Biochemist: The target is the bacterial UPF0102 protein DRP50_02885: MERNTSSKGKKAEDIAVRYLKSKGYKILDRNYRRRFGEIDVIAVRKKILVFIEVKYRKDTKWGYPFEAVDSDKIRKMELTANAYISNHTLRVKGYRFDVISIIGDESITHMRDVYR

The starting nanobody, numbered sequentially, is: QVQLQESGGGLVQAGGSLRLSCTTSGLNINNYIISWFRQAPGEEREFVGAIYLAFGITDYADSVKGRFTISRDNAKNTFYLQMNSLKTEDTAVYYCAARPLIRVRSYPFNRYWGQGTQVTVSS

The predicted pose of the binder on its target:
Amino acid sequence: MERNTSSKGKKAEDIAVRYLKSKGYKILDRNYRRRFGEIDVIAVRKKILVFIEVKYRKDTKWGYPFEAVDSDKIRKMELTANAYISNHTLRVKGYRFDVISIIGDESITHMRDVYR
Amino acid sequence: QVQLQESGGGLVQAGGSLRLSCTTSGLNINNYIISWFRQAPGEEREFVGAIYLAFGITDYADSVKGRFTISRDNAKNTFYLQMNSLKTEDTAVYYCAARPLIRVRSYPFNRYWGQGTQVTVSS
Repeated sequence: MERNTSSKGKKAEDIAVRYLKSKGYKILDRNYRRRFGEIDVIAVRKKILVFIEVKYRKDTKWGYPFEAVDSDKIRKMELTANAYISNHTLRVKGYRFDVISIIGDESITHMRDVYR
Repeated sequence: QVQLQESGGGLVQAGGSLRLSCTTSGLNINNYIISWFRQAPGEEREFVGAIYLAFGITDYADSVKGRFTISRDNAKNTFYLQMNSLKTEDTAVYYCAARPLIRVRSYPFNRYWGQGTQVTVSS
């Protein structure tokens, strides 16, 4: 039974959050939105603040979910991350941008420190 | 070396307006975010708004959106907080602050603060 896109995105995000918690991350926010962008998951571990994009693919037929991210999306993520930092007084040592790719409902790839 | 100086605070009646100034020195302004915070007695310092010069964008806390505007004097490295439709709950010490913009690459940074200016809104 096919689900709508928001249902599948919510399920993928839940999988990503459970994975992150199992790896010792504390989830600070989900679906943080400003008029200029959105970040799917914001988490912290070992005083590193991590901004996470969750990607979902049904299968690997068309390649792996990590694809080149255009410069406009990077710019929006940067601005939205800076807005989060501005709106919160956080005691952290650094910042990181990650991608979590979910294939089907069970295959998880956590790509750390992407978009360099 | 980096210096921030607020001015323009004072007493104003509810519904009134006030403009605060933040004069900056020692900054490569294009690499910094200039922001305003406020702190009421016994409360944590609260974000008010910011100007992201590299993006040409301003952003505001929900509590002040539509009433407060941040702008820049292009000639003088001076930033303004225009506060309109003031409410008694806007009473606080207002601070300007500067920090480097965070890029996708992680960097250590220092945040710089002014000394603050008092704004009191009477009913």

Structural biologist: All structures and binding effects here are computed rather than measured.

Biochemist: What happens with binder substitutions Tyr52 to Phe in CDR2 and Ser106 to Lys in CDR3?

Structural biologist: The variant ranks lower. Tyr52 rests against target Leu79, Asn82 and Ala83 and hydrogen-bonds to Ser86, while binder Ser106 has no steady partner. Losing the tyrosine hydroxyl may matter, but no reliable pose emerges. The starting design remains our template, the best so far.

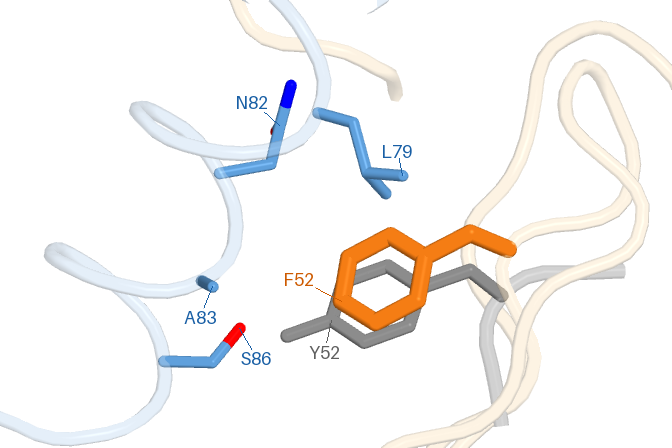
Tyr52 to Phe, with the old side chain gray, the new one orange, and target Leu79, Asn82, Ala83 and Ser86 blue. The close-ups each come from a single predicted structure, whose polar contacts are dashed; the discussion ignores those that don't recur across predictions.

Biochemist: And Ile33 to Phe in CDR1, with Ser106 to Ile?

Structural biologist: The predicted effect is negative. Ile33 lies against target Asn82, where a ring might be too bulky, though the variant's placement is uncertain.

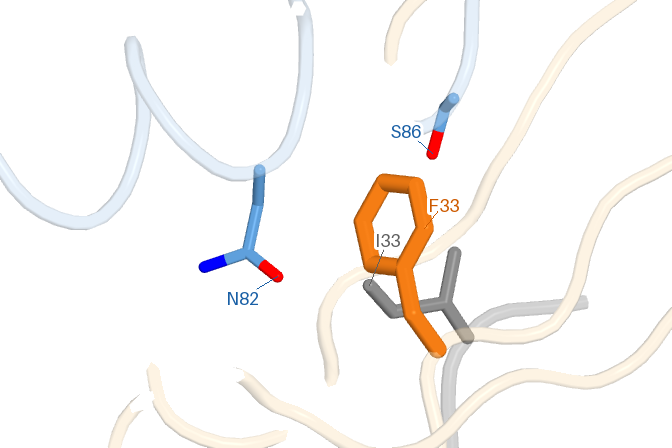
Ile33 to Phe beside target Asn82 and Ser86.

Biochemist: What about Ile57 to Glu in CDR2, with Ile102 to Val, Arg105 to Gly and Phe109 to Ile in CDR3?

Structural biologist: They are expected to enhance affinity greatly, and all enter the template. Position 57 trades contact with target Phe36 for packing against Leu79 and a salt bridge to Arg35, plausibly suiting that basic loop. Val102 keeps its backbone bond to target Asn82 and adds Phe97 to its hydrophobic neighbors. Gly105 replaces an unengaged arginine, and Ile109 reaches target Lys93 as well as Tyr95. No single substitution can take the credit.

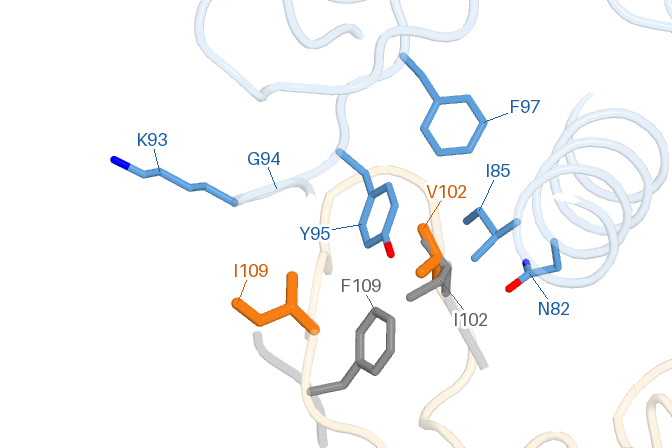
Ile102 to Val and Phe109 to Ile among target Asn82, Ile85, Lys93, Tyr95 and Phe97.

Biochemist: How about Glu57 to Lys and Thr58 to Ser, with Tyr107 to Phe and Arg111 to Tyr in CDR3?

Structural biologist: That ranks far lower. Lys57 loses the bridge to target Arg35, making charge reversal a likely contributor. Tyr107 touches target Tyr95, Arg96, Phe97 and Asp113, whereas Phe retains only Tyr95. Ser58 preserves its backbone bond, and position 111 stays peripheral.

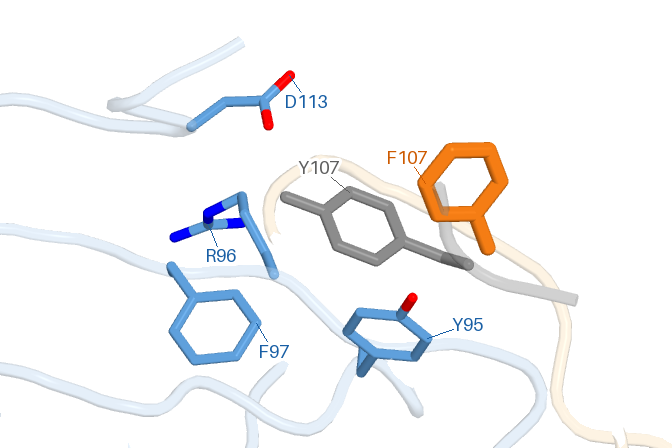
Tyr107 to Phe near target Tyr95, Arg96, Phe97 and Asp113.

Biochemist: And Val104 to Gly with Tyr107 to Gly, both in CDR3?

Structural biologist: The pair is computed to be favorable and joins the template. Both positions give up side-chain packing, but Gly104 keeps its backbone bond to target Glu78, and Gly107 bonds to the backbone of target Tyr95. Binder Arg103 gains a backbone bond to that tyrosine too, while Gly105 pairs with the target backbone at Phe97 and Val114. The glycines may let CDR3 settle along the target strand.

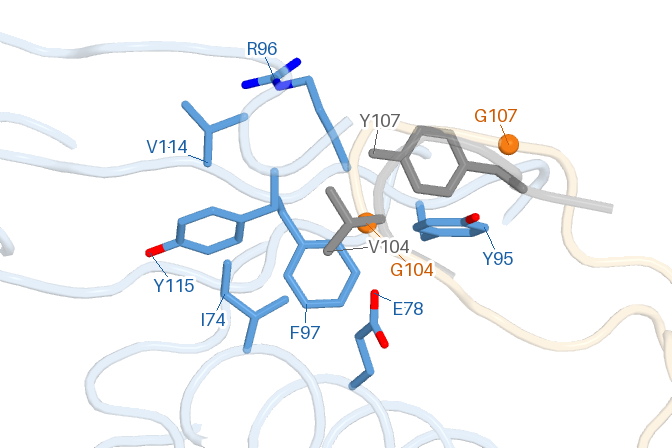
Val104 to Gly and Tyr107 to Gly near target Glu78, Tyr95, Phe97 and Tyr115.

Biochemist: What of Asp59 to Tyr in CDR2, with Leu101 to Phe, Gly105 to Trp and Pro108 to Trp in CDR3?

Structural biologist: The predicted effect is strongly negative, with no dependable pose. Asp59 forms a salt bridge with target Arg34, which tyrosine cannot replace, and Trp105 could obstruct backbone pairing. Leu101 and Pro108 only graze the target in the template.

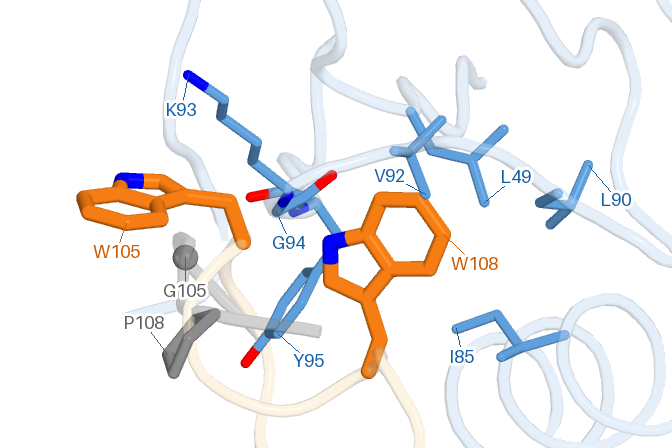
Gly105 to Trp and Pro108 to Trp, overlaid on the template pose, with target Ile85, Val92, Lys93 and Tyr95.

Biochemist: And Ile33 to Tyr, Asp59 to Phe, Gly105 to Lys and Ile109 to Asn?

Structural biologist: This ranks much lower and cannot be placed reliably. In the template, Ile109 nestles among target Leu49, Ile85, Val92 and Tyr95, a hydrophobic patch probably unsuited to asparagine. The binder's acid at 59 and glycine at 105 also disappear.

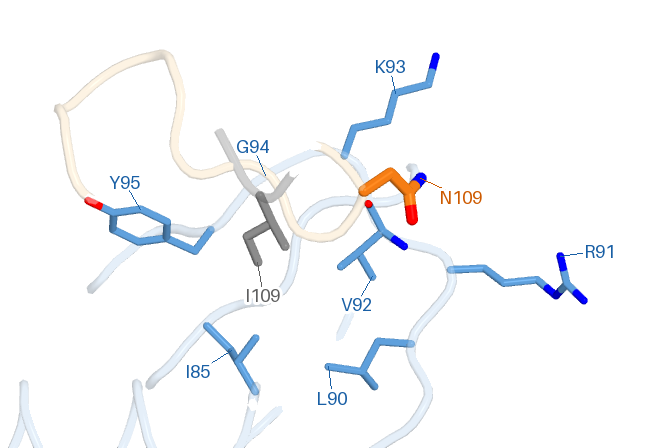
Ile109 to Asn, overlaid on the template pose, near target Ile85, Val92 and Tyr95.

Biochemist: What does Phe55 to Val in CDR2 do with Arg111 to Lys?

Structural biologist: They are predicted to impair binding. Phe55 spans Arg75, Glu78 and Leu79 on the target helix, while the smaller valine reaches only Leu79. Lys111 drops arginine's hydrogen bond to the backbone of target Ile85, and binder Tyr52 also loses its helix contacts.

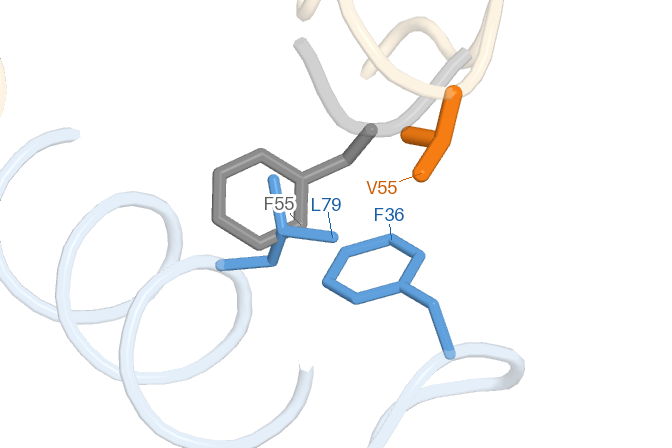
Phe55 to Val near target Phe36 and Leu79, with the old binder overlaid on the new pose.

Biochemist: How about Val102 to Thr, Arg103 to Asp, Gly104 to Arg and Ser106 to Val?

Structural biologist: That is computed to be very unfavorable. Without a trustworthy pose, I can only infer why: Thr102 would bring a hydroxyl among target Ile85, Tyr95 and Phe97, and Val106 cannot make serine's side-chain bond to target Asp113.

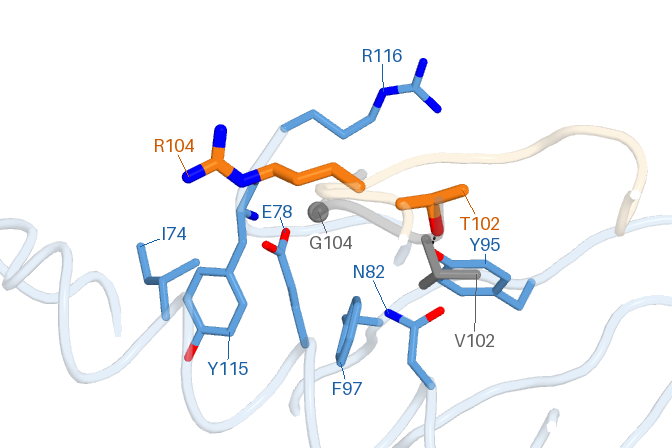
Val102 to Thr and Gly104 to Arg near target Glu78, Asn82, Tyr95 and Phe97.

Biochemist: And Leu101 to Ile, Val102 to Trp, Arg103 to Ala and Ser106 to Asp?

Structural biologist: They are expected to reduce affinity sharply, and the pose is unresolved. Tryptophan may overfill valine's niche, while Asp106 could repel target Asp113.

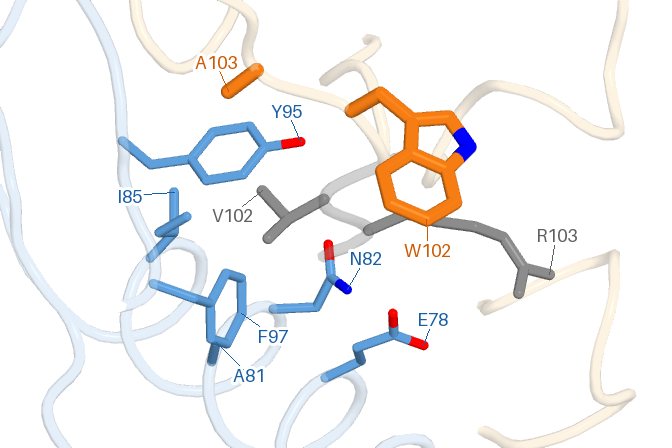
Val102 to Trp and Arg103 to Ala, overlaid on the template pose, near target Asn82, Ile85, Tyr95 and Phe97.

Biochemist: What about Asp59 to Gly with Leu101 to Phe?

Structural biologist: The variant ranks far lower. Phe101 gains packing against target Leu79 and Asn82, but Gly59 loses the links to target Arg34 and Asn87, and binder Tyr52 loses its helix contacts. This suggests Asp59 helps anchor CDR2.

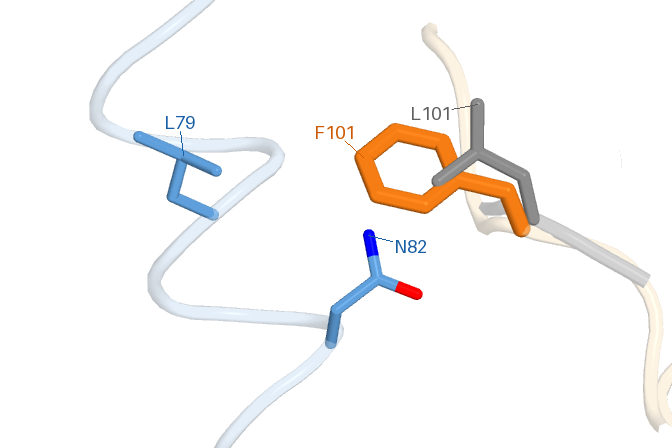
Leu101 to Phe beside target Leu79 and Asn82.

Biochemist: And Ile33 to Val with Val102 to Ile?

Structural biologist: The predicted effect is about neutral, so the template stays. Val33 has lighter contact with target Asn82, and Ile102 keeps all of valine's partners. Both sites apparently tolerate either branched side chain.

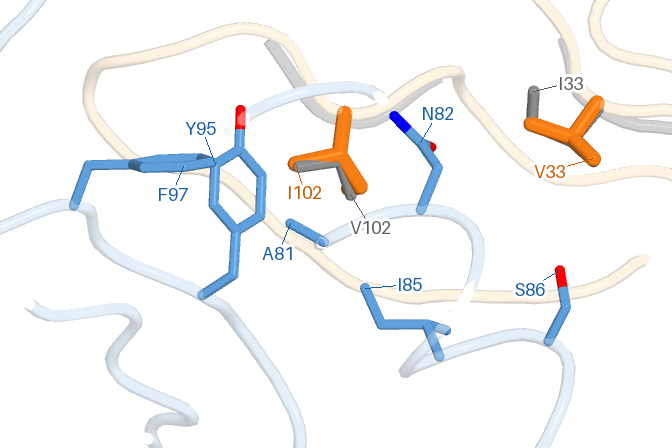
Val102 to Ile and Ile33 to Val near target Asn82, Ile85, Ser86 and Phe97.

Biochemist: How do Gly105 to Met and Ser106 to Arg fare?

Structural biologist: They are predicted to impair binding severely. Met105 touches target Arg116 and bonds to Tyr95, but forfeits backbone pairing with Phe97 and Val114. Arg106 bridges to target Asp113 yet sits near the like-charged Arg96. Binder Ile109 also loses its backbone bond to target Lys93, suggesting a disturbed loop.

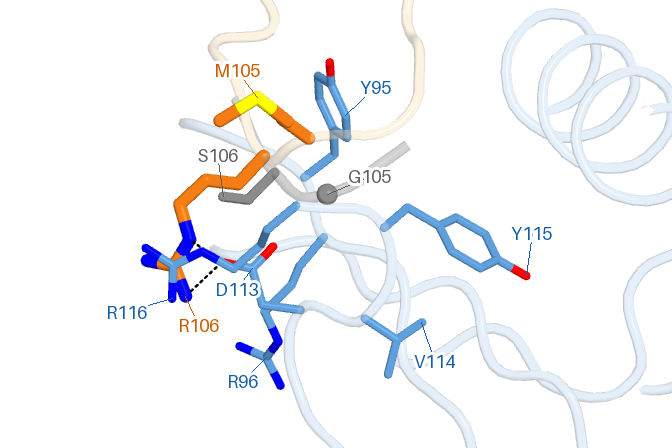
Gly105 to Met and Ser106 to Arg near target Arg96, Asp113, Val114 and Arg116.

Biochemist: And Val102 to Ile, Arg103 to Lys, Gly104 to Asp and Gly105 to Val?

Structural biologist: That is computed to be highly unfavorable. All four positions lose their backbone bonds to the target, as does binder Ser106. Since Ile102 is tolerated alongside Val33, the other substitutions are likelier causes.

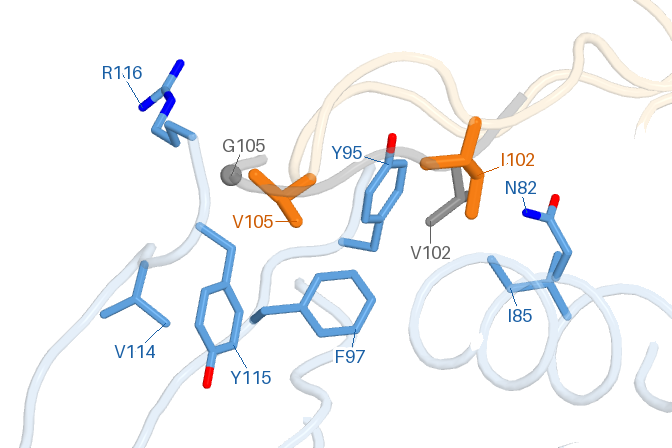
Val102 to Ile and Gly105 to Val near target Asn82, Tyr95, Phe97 and Arg116.

Biochemist: What of Tyr52 to Asp, Asp59 to Leu, Gly105 to Gln and Gly107 to Val?

Structural biologist: It ranks much lower, with no credible pose. CDR2 loses a packing ring and its partner for target Arg34, while new side chains may crowd CDR3's backbone pairing.

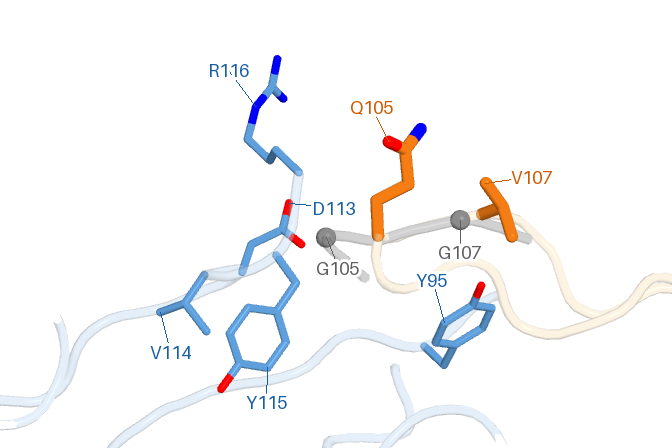
Gly105 to Gln and Gly107 to Val, overlaid on the template pose, near target Tyr95, Asp113 and Val114.

Biochemist: And Tyr52 to Phe, Thr58 to Ser, Gly104 to Arg and Pro108 to Arg?

Structural biologist: The predicted effect is negative, although Arg104 adds packing and a salt bridge to target Glu78. Positions 58 and 108 keep their contacts. Phe52 still meets the helix but loses the hydrogen bond to target Ser86, a possible cost, though the contacts do not settle the cause.

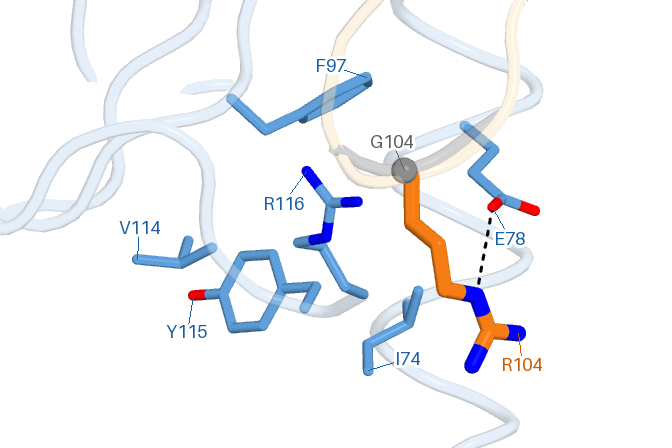
Gly104 to Arg near target Ile74, Glu78, Tyr115 and Arg116.

Biochemist: What about Tyr52 to Thr with Asp59 to Thr?

Structural biologist: They are expected to reduce affinity greatly. Neither threonine holds a steady contact, so their predecessors' bonds to target Ser86, Arg34 and Asn87 vanish. Binder Thr58 also loses its backbone bond to target Arg35, suggesting CDR2 loosens.

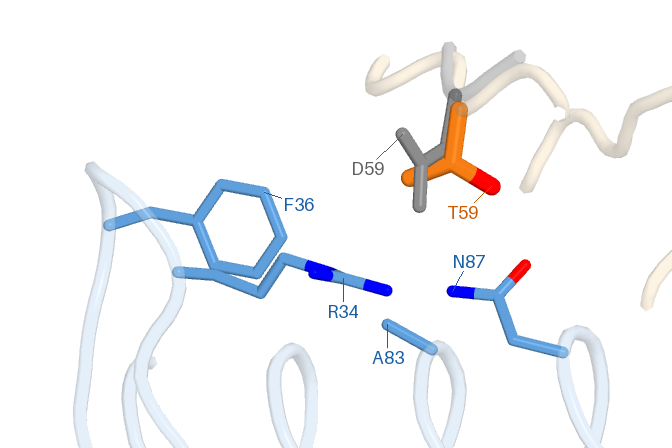
Asp59 to Thr near target Arg34, Phe36, Ala83 and Asn87.

Biochemist: Which design is best overall?

Structural biologist: The template carrying Glu57, Val102, Gly104, Gly105, Gly107 and Ile109, which ranks far higher than the start: QVQLQESGGGLVQAGGSLRLSCTTSGLNINNYIISWFRQAPGEEREFVGAIYLAFGETDYADSVKGRFTISRDNAKNTFYLQMNSLKTEDTAVYYCAARPLVRGGSGPINRYWGQGTQVTVSS

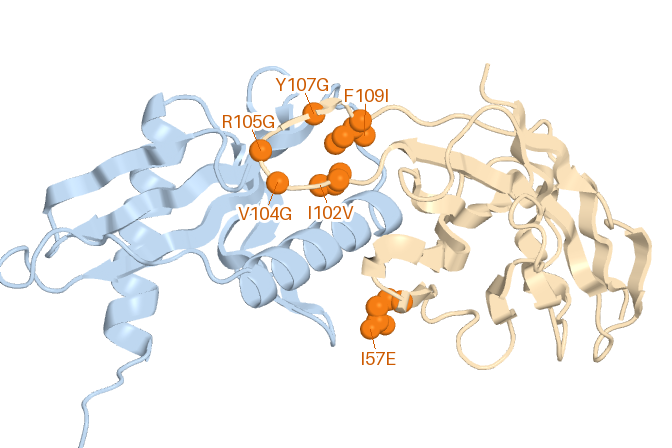
The final complex, with the target pale blue, the binder pale orange and side chains differing from the start as orange spheres.

Biochemist: What does this target want from a binder?

Structural biologist: In CDR2, the predictions favor acids at 57 and 59 facing target Arg35 and Arg34, with binder Tyr52 and Phe55 against the helix. Framework Phe47 and CDR3 Arg99, never varied, also contact that helix. In CDR3, they favor Val or Ile at 102, hydrophobic Ile109, Ser106 facing target Asp113, and glycines at 104, 105 and 107 for backbone bonding. They disfavor removing those acids or the Tyr52 hydroxyl, putting polar residues at 102 or 109, and enlarging the glycines, especially 105. Because the substitutions come in groups, these individual preferences remain inferences.